# Interface mutations in a minibinder against a DUF2283 protein

The site on this bacterial DUF2283 domain-containing protein mixes acidic side chains, small hydrophobic patches and glycines across strands, loops and a short helical stretch. A binder has to cover the nonpolar surface while compensating the charged and polar groups that lose contact with water.

Target sequence: MKSVLLGVRGLDFPGGDGRRVEGTQLFLAYPSEGVIGQESCKVFVQPNSCPSNIQDYIGAEIDVAYNNKGKVIGIEL

Starting minibinder, 77 residues: NNSKRKRTEIIYIRIMLFAAKRKLRKIENNKKLIREFRRLFRRFKRLLKGGATVAQLRRLRRLLRRFFRRVIRAKSQ

The predicted pose of the binder on its target:
């Protein structure tokens, strides 16, 4: 799914089960049916699925792949 | 609605143009990239003035994505 990357936030905290939650939060904008302007969302990307240079692409269009549960499974710059 | 679809694409392109301009200002003295940015910006303004189609706006979006990659590559040198 094509989106403009608006922002990036690193996350690192203990989860509810005591395991650490590590990854990257992406803030995205994209055209959506019924929305005047852009729809936006934030998504969580696990470390092994996030390009190390993702912050260079703030303001760029990227492709985000989702599985049927809505989880991010890939990013193409 | 075609009118709303065009408005949505226009705003999306404005986000990308604004971000590309900011990145270009960090790449000092690159006349070729600045010239290309100005051409893309003028093309956008002409499309707005002449009643662009969704297809024309989407083509400009693809050109901007390619241009953005070139700006990022130039910055990393």

All structures and outcomes here are computed predictions, and none has been tested experimentally. Each mutant is built on and compared with the reference, meaning the best design so far. Mutations are always in the binder, and target residues are identified as such.

## 1. Phe68His

Phe68 lies in helix 3 and has no assignable contacts, because the starting design cannot be placed reliably on the target. The Phe68His mutant is predicted to bind better and becomes the reference. His68 rests against target Ala60, suggesting that a smaller ring able to form hydrogen bonds suits this partly polar surface.

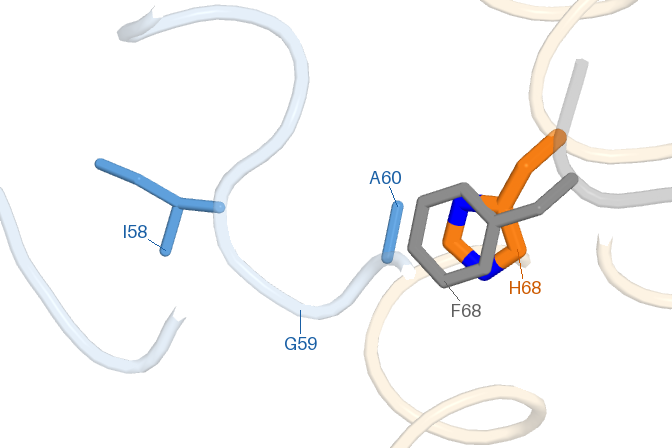
Phe68His near target Ile58, Gly59 and Ala60, with the old side chain in gray, the new one in orange and target residues in blue. Only one of the repeated predictions is pictured each time, with dashes for its possible hydrogen bonds; some don't hold up in repeat predictions, and the text doesn't count them.

## 2. Ser76His

Ser76, near the end of helix 3, makes no consistent target contact. With Ser76His, predicted binding goes up, and the mutation is kept. His76 lies against target Asp56 and hydrogen-bonds to it, probably because histidine spans a gap that serine cannot.

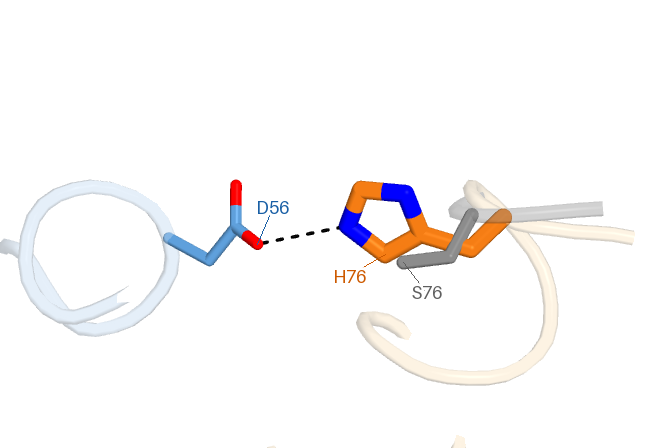
Ser76His beside target Asp56.

## 3. Ile11Tyr/Ala19Phe/Arg65Met/Arg69Leu

In helix 1, Ile11 grazes target Gly37 and Gln38, and Ala19 sits against target Gly59. In helix 3, Arg65 forms salt bridges with target Glu61 and Asp63 and hydrogen-bonds to the target backbone at Glu61 and Glu76, while Arg69 bonds to the backbone of target Leu77.

Against the reference, this mutant is computed to be far worse and is discarded. It has no reliable binding mode. Losing the polar contacts of both arginines is a plausible cause, but the added aromatic bulk may also contribute.

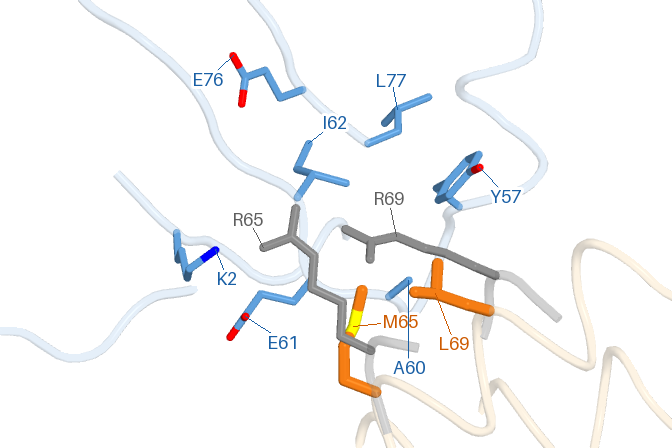
Arg65Met and Arg69Leu with target residues including Glu61, Ile62, Glu76 and Leu77.

## 4. Ile15His

Ile15, in helix 1, lightly contacts target Val4, Leu6 and Gly59. The Ile15His mutant is predicted to bind worse, so isoleucine stays. His15 only brushes target Gln38 and Gly59, and binder Thr8 loses a backbone hydrogen bond to target Gln38. A polar ring seems a poor partner for the target's two aliphatic side chains.

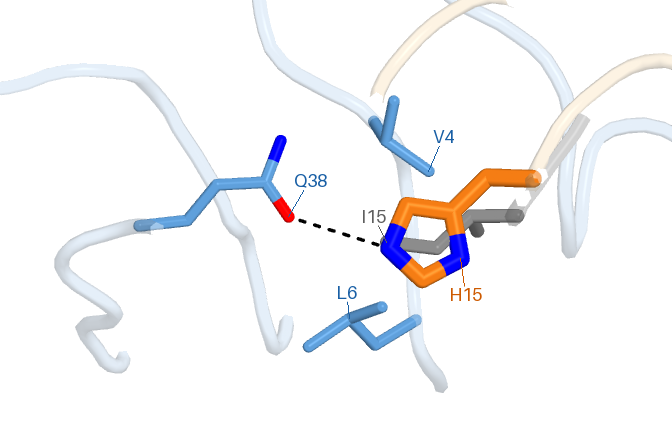
Ile15His with target Val4, Leu6 and Gln38.

## 5. Ile11Ala

Ile11 makes only glancing contact with the target loop at Gly37 and Gln38. With Ile11Ala, modelled binding drops steeply, and the reference stands. No dependable complex emerges. The sparse contacts do not explain so large an effect, although isoleucine may help to position helix 1.

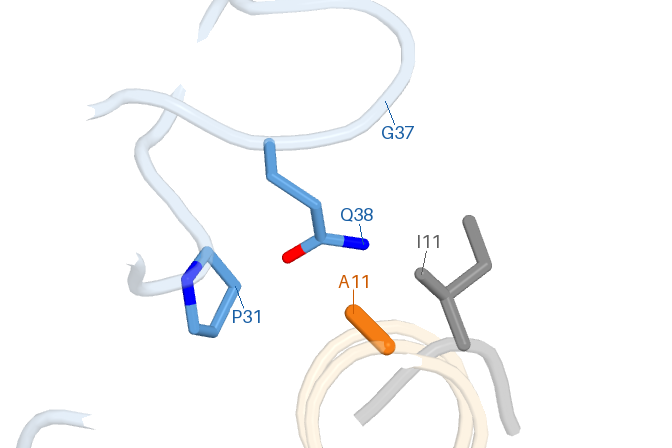
Ile11Ala near target Pro31, Gly37 and Gln38.

## 6. Arg61Leu

Binder Arg61, in helix 3, forms a salt bridge with target Glu61. Relative to the reference, Arg61Leu is predicted to be far worse and is dropped. The binder no longer has a well-defined placement, probably because leucine cannot compensate the target's negative charge.

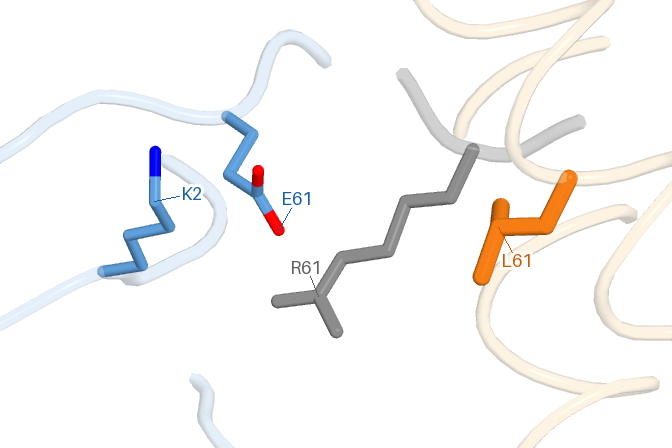
Arg61Leu with target Lys2 and Glu61.

## 7. His68Asp

His68 rests on target Ala60. The His68Asp mutant is expected to bind worse, and histidine is retained. Asp68 still contacts target Ala60, but other contacts rearrange. Binder Arg65 loses its contact with target Ile62 and its bond to the backbone of target Glu61, and binder Met16 also leaves that glutamate. Binder Arg69 takes up a bond to the same backbone and meets target Tyr57. A carboxylate facing an acidic surface may shift helix 3.

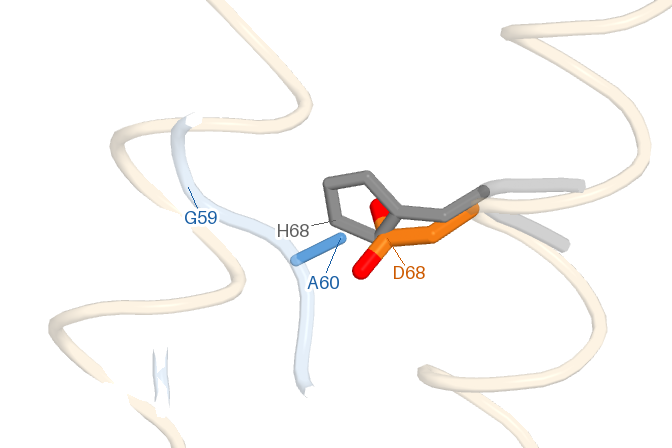
His68Asp beside target Gly59 and Ala60.

## 8. Tyr12Thr

Tyr12, in helix 1, lies against target Ser3, Val4 and Glu61, hydrogen-bonding to the backbone of the first two and to the glutamate. With Tyr12Thr, predicted binding rises, giving a new reference. Thr12 hydrogen-bonds to target Gln38, while binder Thr8 loses its backbone bond to that residue. Binder Arg61 now also presses against target Glu61. Despite the contacts it made, the bulky ring may have hindered a closer fit.

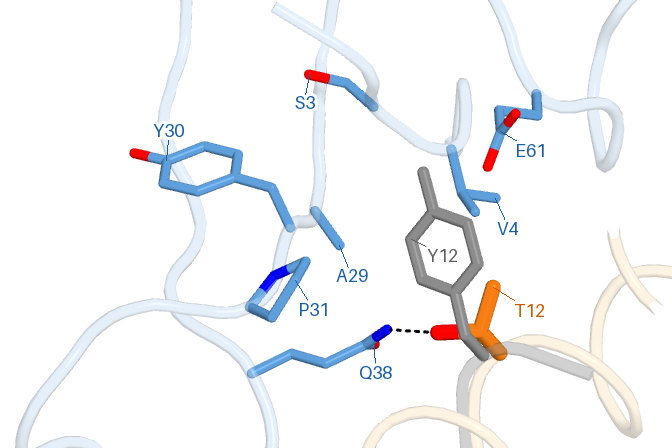
Tyr12Thr among target residues including Ser3, Val4, Gln38 and Glu61.

## 9. Ile72Ser

Ile72, in helix 3, covers target Asp56 and Tyr57. Compared with the reference, Ile72Ser is computed to be much worse and is not kept. The mutant cannot be placed with confidence. Serine is probably too small and polar to cover this part of the target helix.

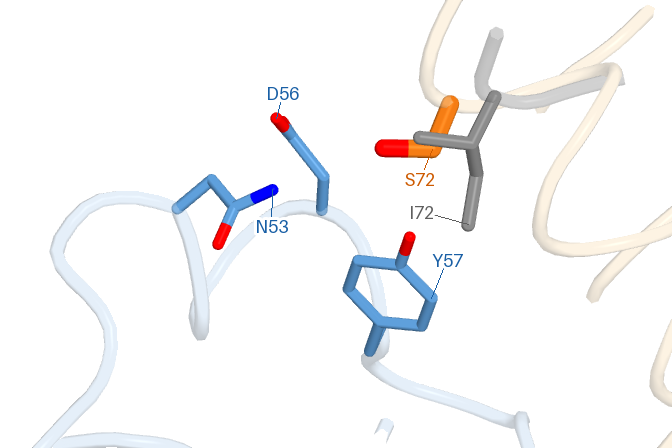
Ile72Ser with target Asn53, Asp56 and Tyr57.

## 10. Ile15Asn

Ile15 now skims target Val4, Gln38 and Gly59. The Ile15Asn mutant is predicted to bind worse and is set aside. Asn15 keeps only a faint contact with target Gln38. Binder Met16 reaches target Val4, but binder Arg61 loses its close packing with target Glu61. Together with the histidine result, this points to a preference for a hydrophobic side chain at position 15.

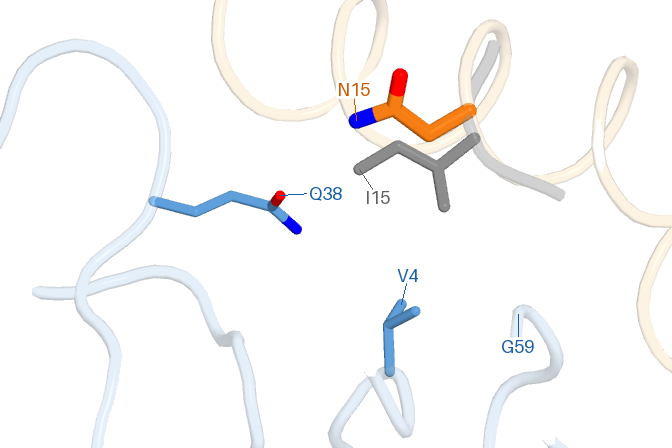
Ile15Asn with target Val4, Gln38 and Gly59.

## 11. Thr8Ser/Lys23Gln/Arg61Lys/Ile72Val

In helix 1, Thr8 contacts target Pro31 and bonds to the backbone of target Gly37, while Lys23 bonds to the backbone of target Ile58. In helix 3, Arg61 pairs with target Glu61, and Ile72 covers target Asp56 and Tyr57. With these mutations, modelled binding goes up, and all four are carried forward.

Ser8 hydrogen-bonds to target Gln38, and Gln23 meets target Asp56. Lys61 preserves the salt bridge, and Val72 keeps both of isoleucine's partners. Binder Thr12 and Ile15 settle against target Val4 and Gly59, respectively, and binder His68 gains a hydrogen bond to the backbone of target Asp56. Smaller side chains may let both helices seat more closely, although no single mutation can be credited.

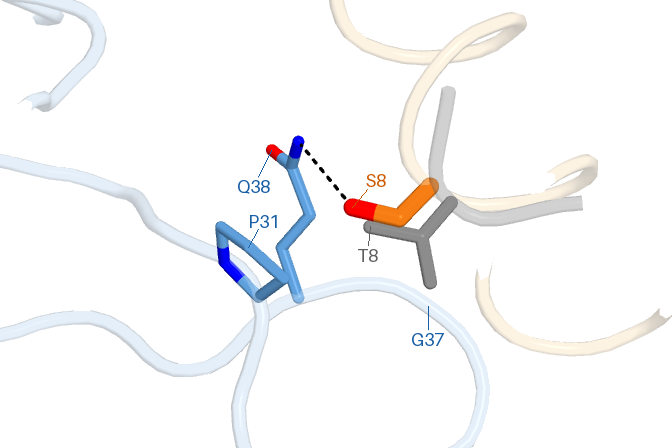
Thr8Ser near target Pro31, Gly37 and Gln38.

## 12. His68Val

His68 contacts target Tyr57 and Ala60 and bonds to the backbone of target Asp56. Against the reference, His68Val is predicted to be far worse and is discarded. Val68 retains only target Tyr57, and binder Gln23 loses contact with target Asp56. Since phenylalanine and aspartate also fare worse than histidine, this position appears to favor a compact ring that can donate a hydrogen bond.

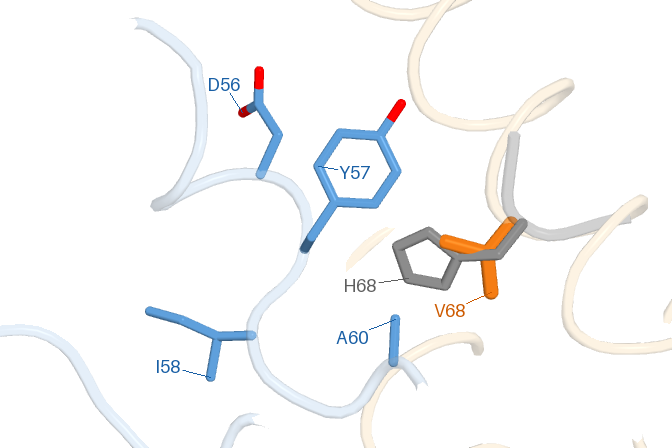
His68Val with target Asp56, Tyr57, Ile58 and Ala60.

## 13. Arg7Ile/Arg22Glu/Arg65Glu/His68Tyr

In helix 1, Arg7 grazes target Ile36, and Arg22 has no regular partner. Arg65 bridges target Glu61 and Asp63 while lying near the like charge of target Lys2, and His68 engages target Asp56, Tyr57 and Ala60. This mutant is expected to bind far worse, leaving the reference unchanged.

No reliable complex is obtained. Charge reversal at position 65 probably replaces two salt bridges with repulsion, outweighing any attraction to target Lys2, but its effect cannot be separated from those of the other mutations.

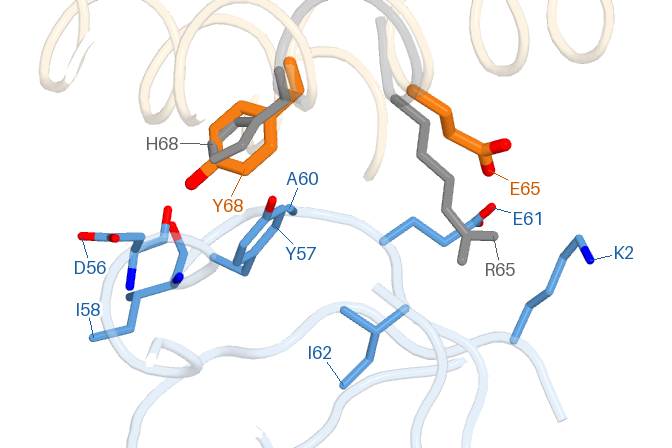
Arg65Glu and His68Tyr laid onto the earlier design's pose, near target Lys2, Asp56, Tyr57, Ala60 and Glu61.

## 14. Ala19Pro

Ala19 sits within helix 1, against target Gly59. With Ala19Pro, computed binding falls sharply, and the mutation is rejected. The binder's position becomes uncertain. Proline lacks the amide hydrogen needed for helical hydrogen bonding, so it may distort the helix as well as crowd the target backbone.

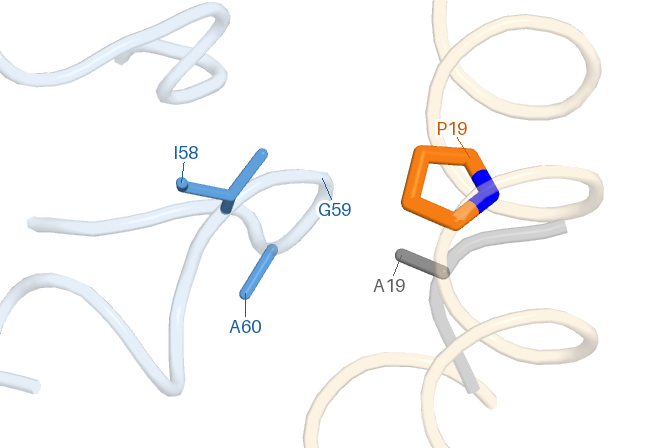
Ala19Pro opposite target Ile58, Gly59 and Ala60.

## 15. Val72Met

Val72 lies against target Asp56 and Tyr57. Relative to the reference, Val72Met is predicted to be much worse, so valine stays. Met72 keeps both partners, but binder His76 loses its hydrogen bond to target Asp56. The longer side chain may lift the end of helix 3. Given the serine result, a compact, branched hydrophobe seems to fit best.

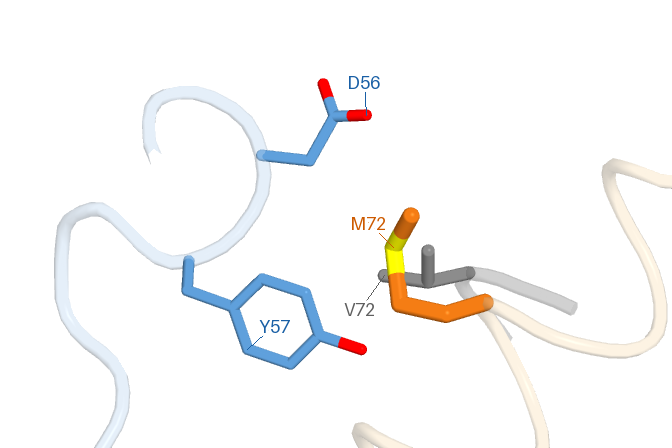
Val72Met beside target Asp56 and Tyr57.

## 16. Ala19Gly

Ala19 contacts target Gly59, which has no side chain. The Ala19Gly mutant is predicted to bind better and becomes the reference. Gly19 only skims target Ile58 and Gly59, while binder Ile15 gains packing against target Leu6. Glycine usually costs helix stability, but removing the methyl group here may let helix 1 approach more closely.

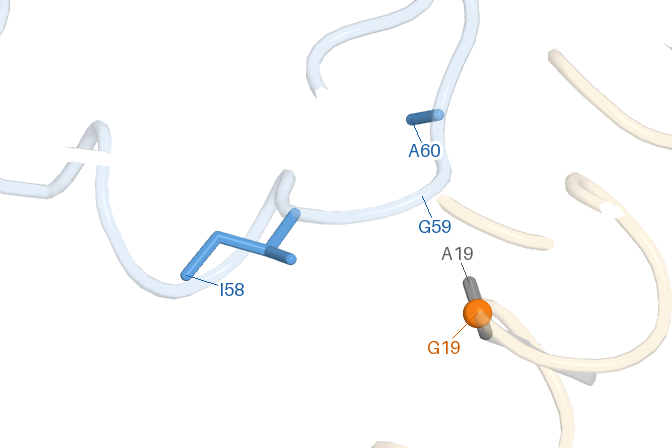
Ala19Gly opposite target Ile58, Gly59 and Ala60.

## Final design and interface preferences

The best design is mutant 16, which carries Thr8Ser/Tyr12Thr/Ala19Gly/Lys23Gln/Arg61Lys/Phe68His/Ile72Val/Ser76His. It is predicted to bind far better than the starting design, with a confidently modelled interface.

Final sequence: NNSKRKRSEIITIRIMLFGAKRQLRKIENNKKLIREFRRLFRRFKRLLKGGATVAQLRRLKRLLRRFHRRVVRAKHQ

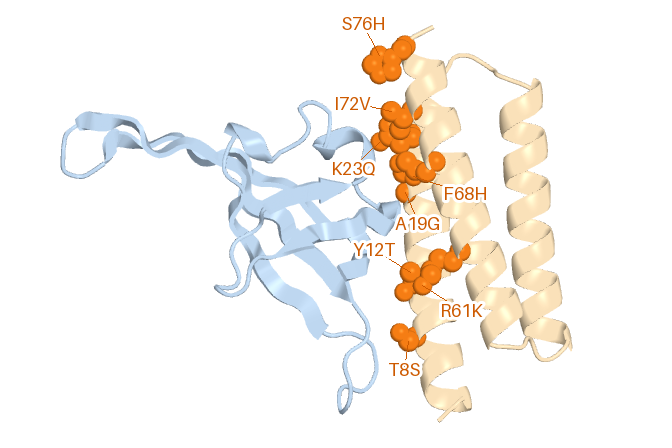
The final complex, with the target in pale blue, the binder in pale orange and side chains that differ from the start as orange spheres.

On binder helix 3, the predictions favor positive charge facing the target's acids: Lys61 pairs with target Glu61, Arg65 with target Glu61 and Asp63, and Lys75 with target Asp56. Binder Arg65 and Arg69 also bond to the target backbone. Histidine is preferred at positions 68 and 76, although His76 is not among the steady final contacts. Valine or isoleucine suits position 72, over target Asp56 and Tyr57.

On binder helix 1, they favor a close fit. Small hydroxyl-bearing residues at positions 8 and 12 engage target Gln38, as does isoleucine at 11. Isoleucine at 15 covers target Val4 and Leu6, and glycine at 19 faces target Gly59. Binder Met16 and Gln23 add contacts with target Glu61 and Asp56, respectively.

The predictions disfavor removing the positive charges that face the target's acids or placing carboxylates beside those acids. They also argue against polar residues at 15, alanine at 11, proline at 19, and either a small polar or a long side chain at 72.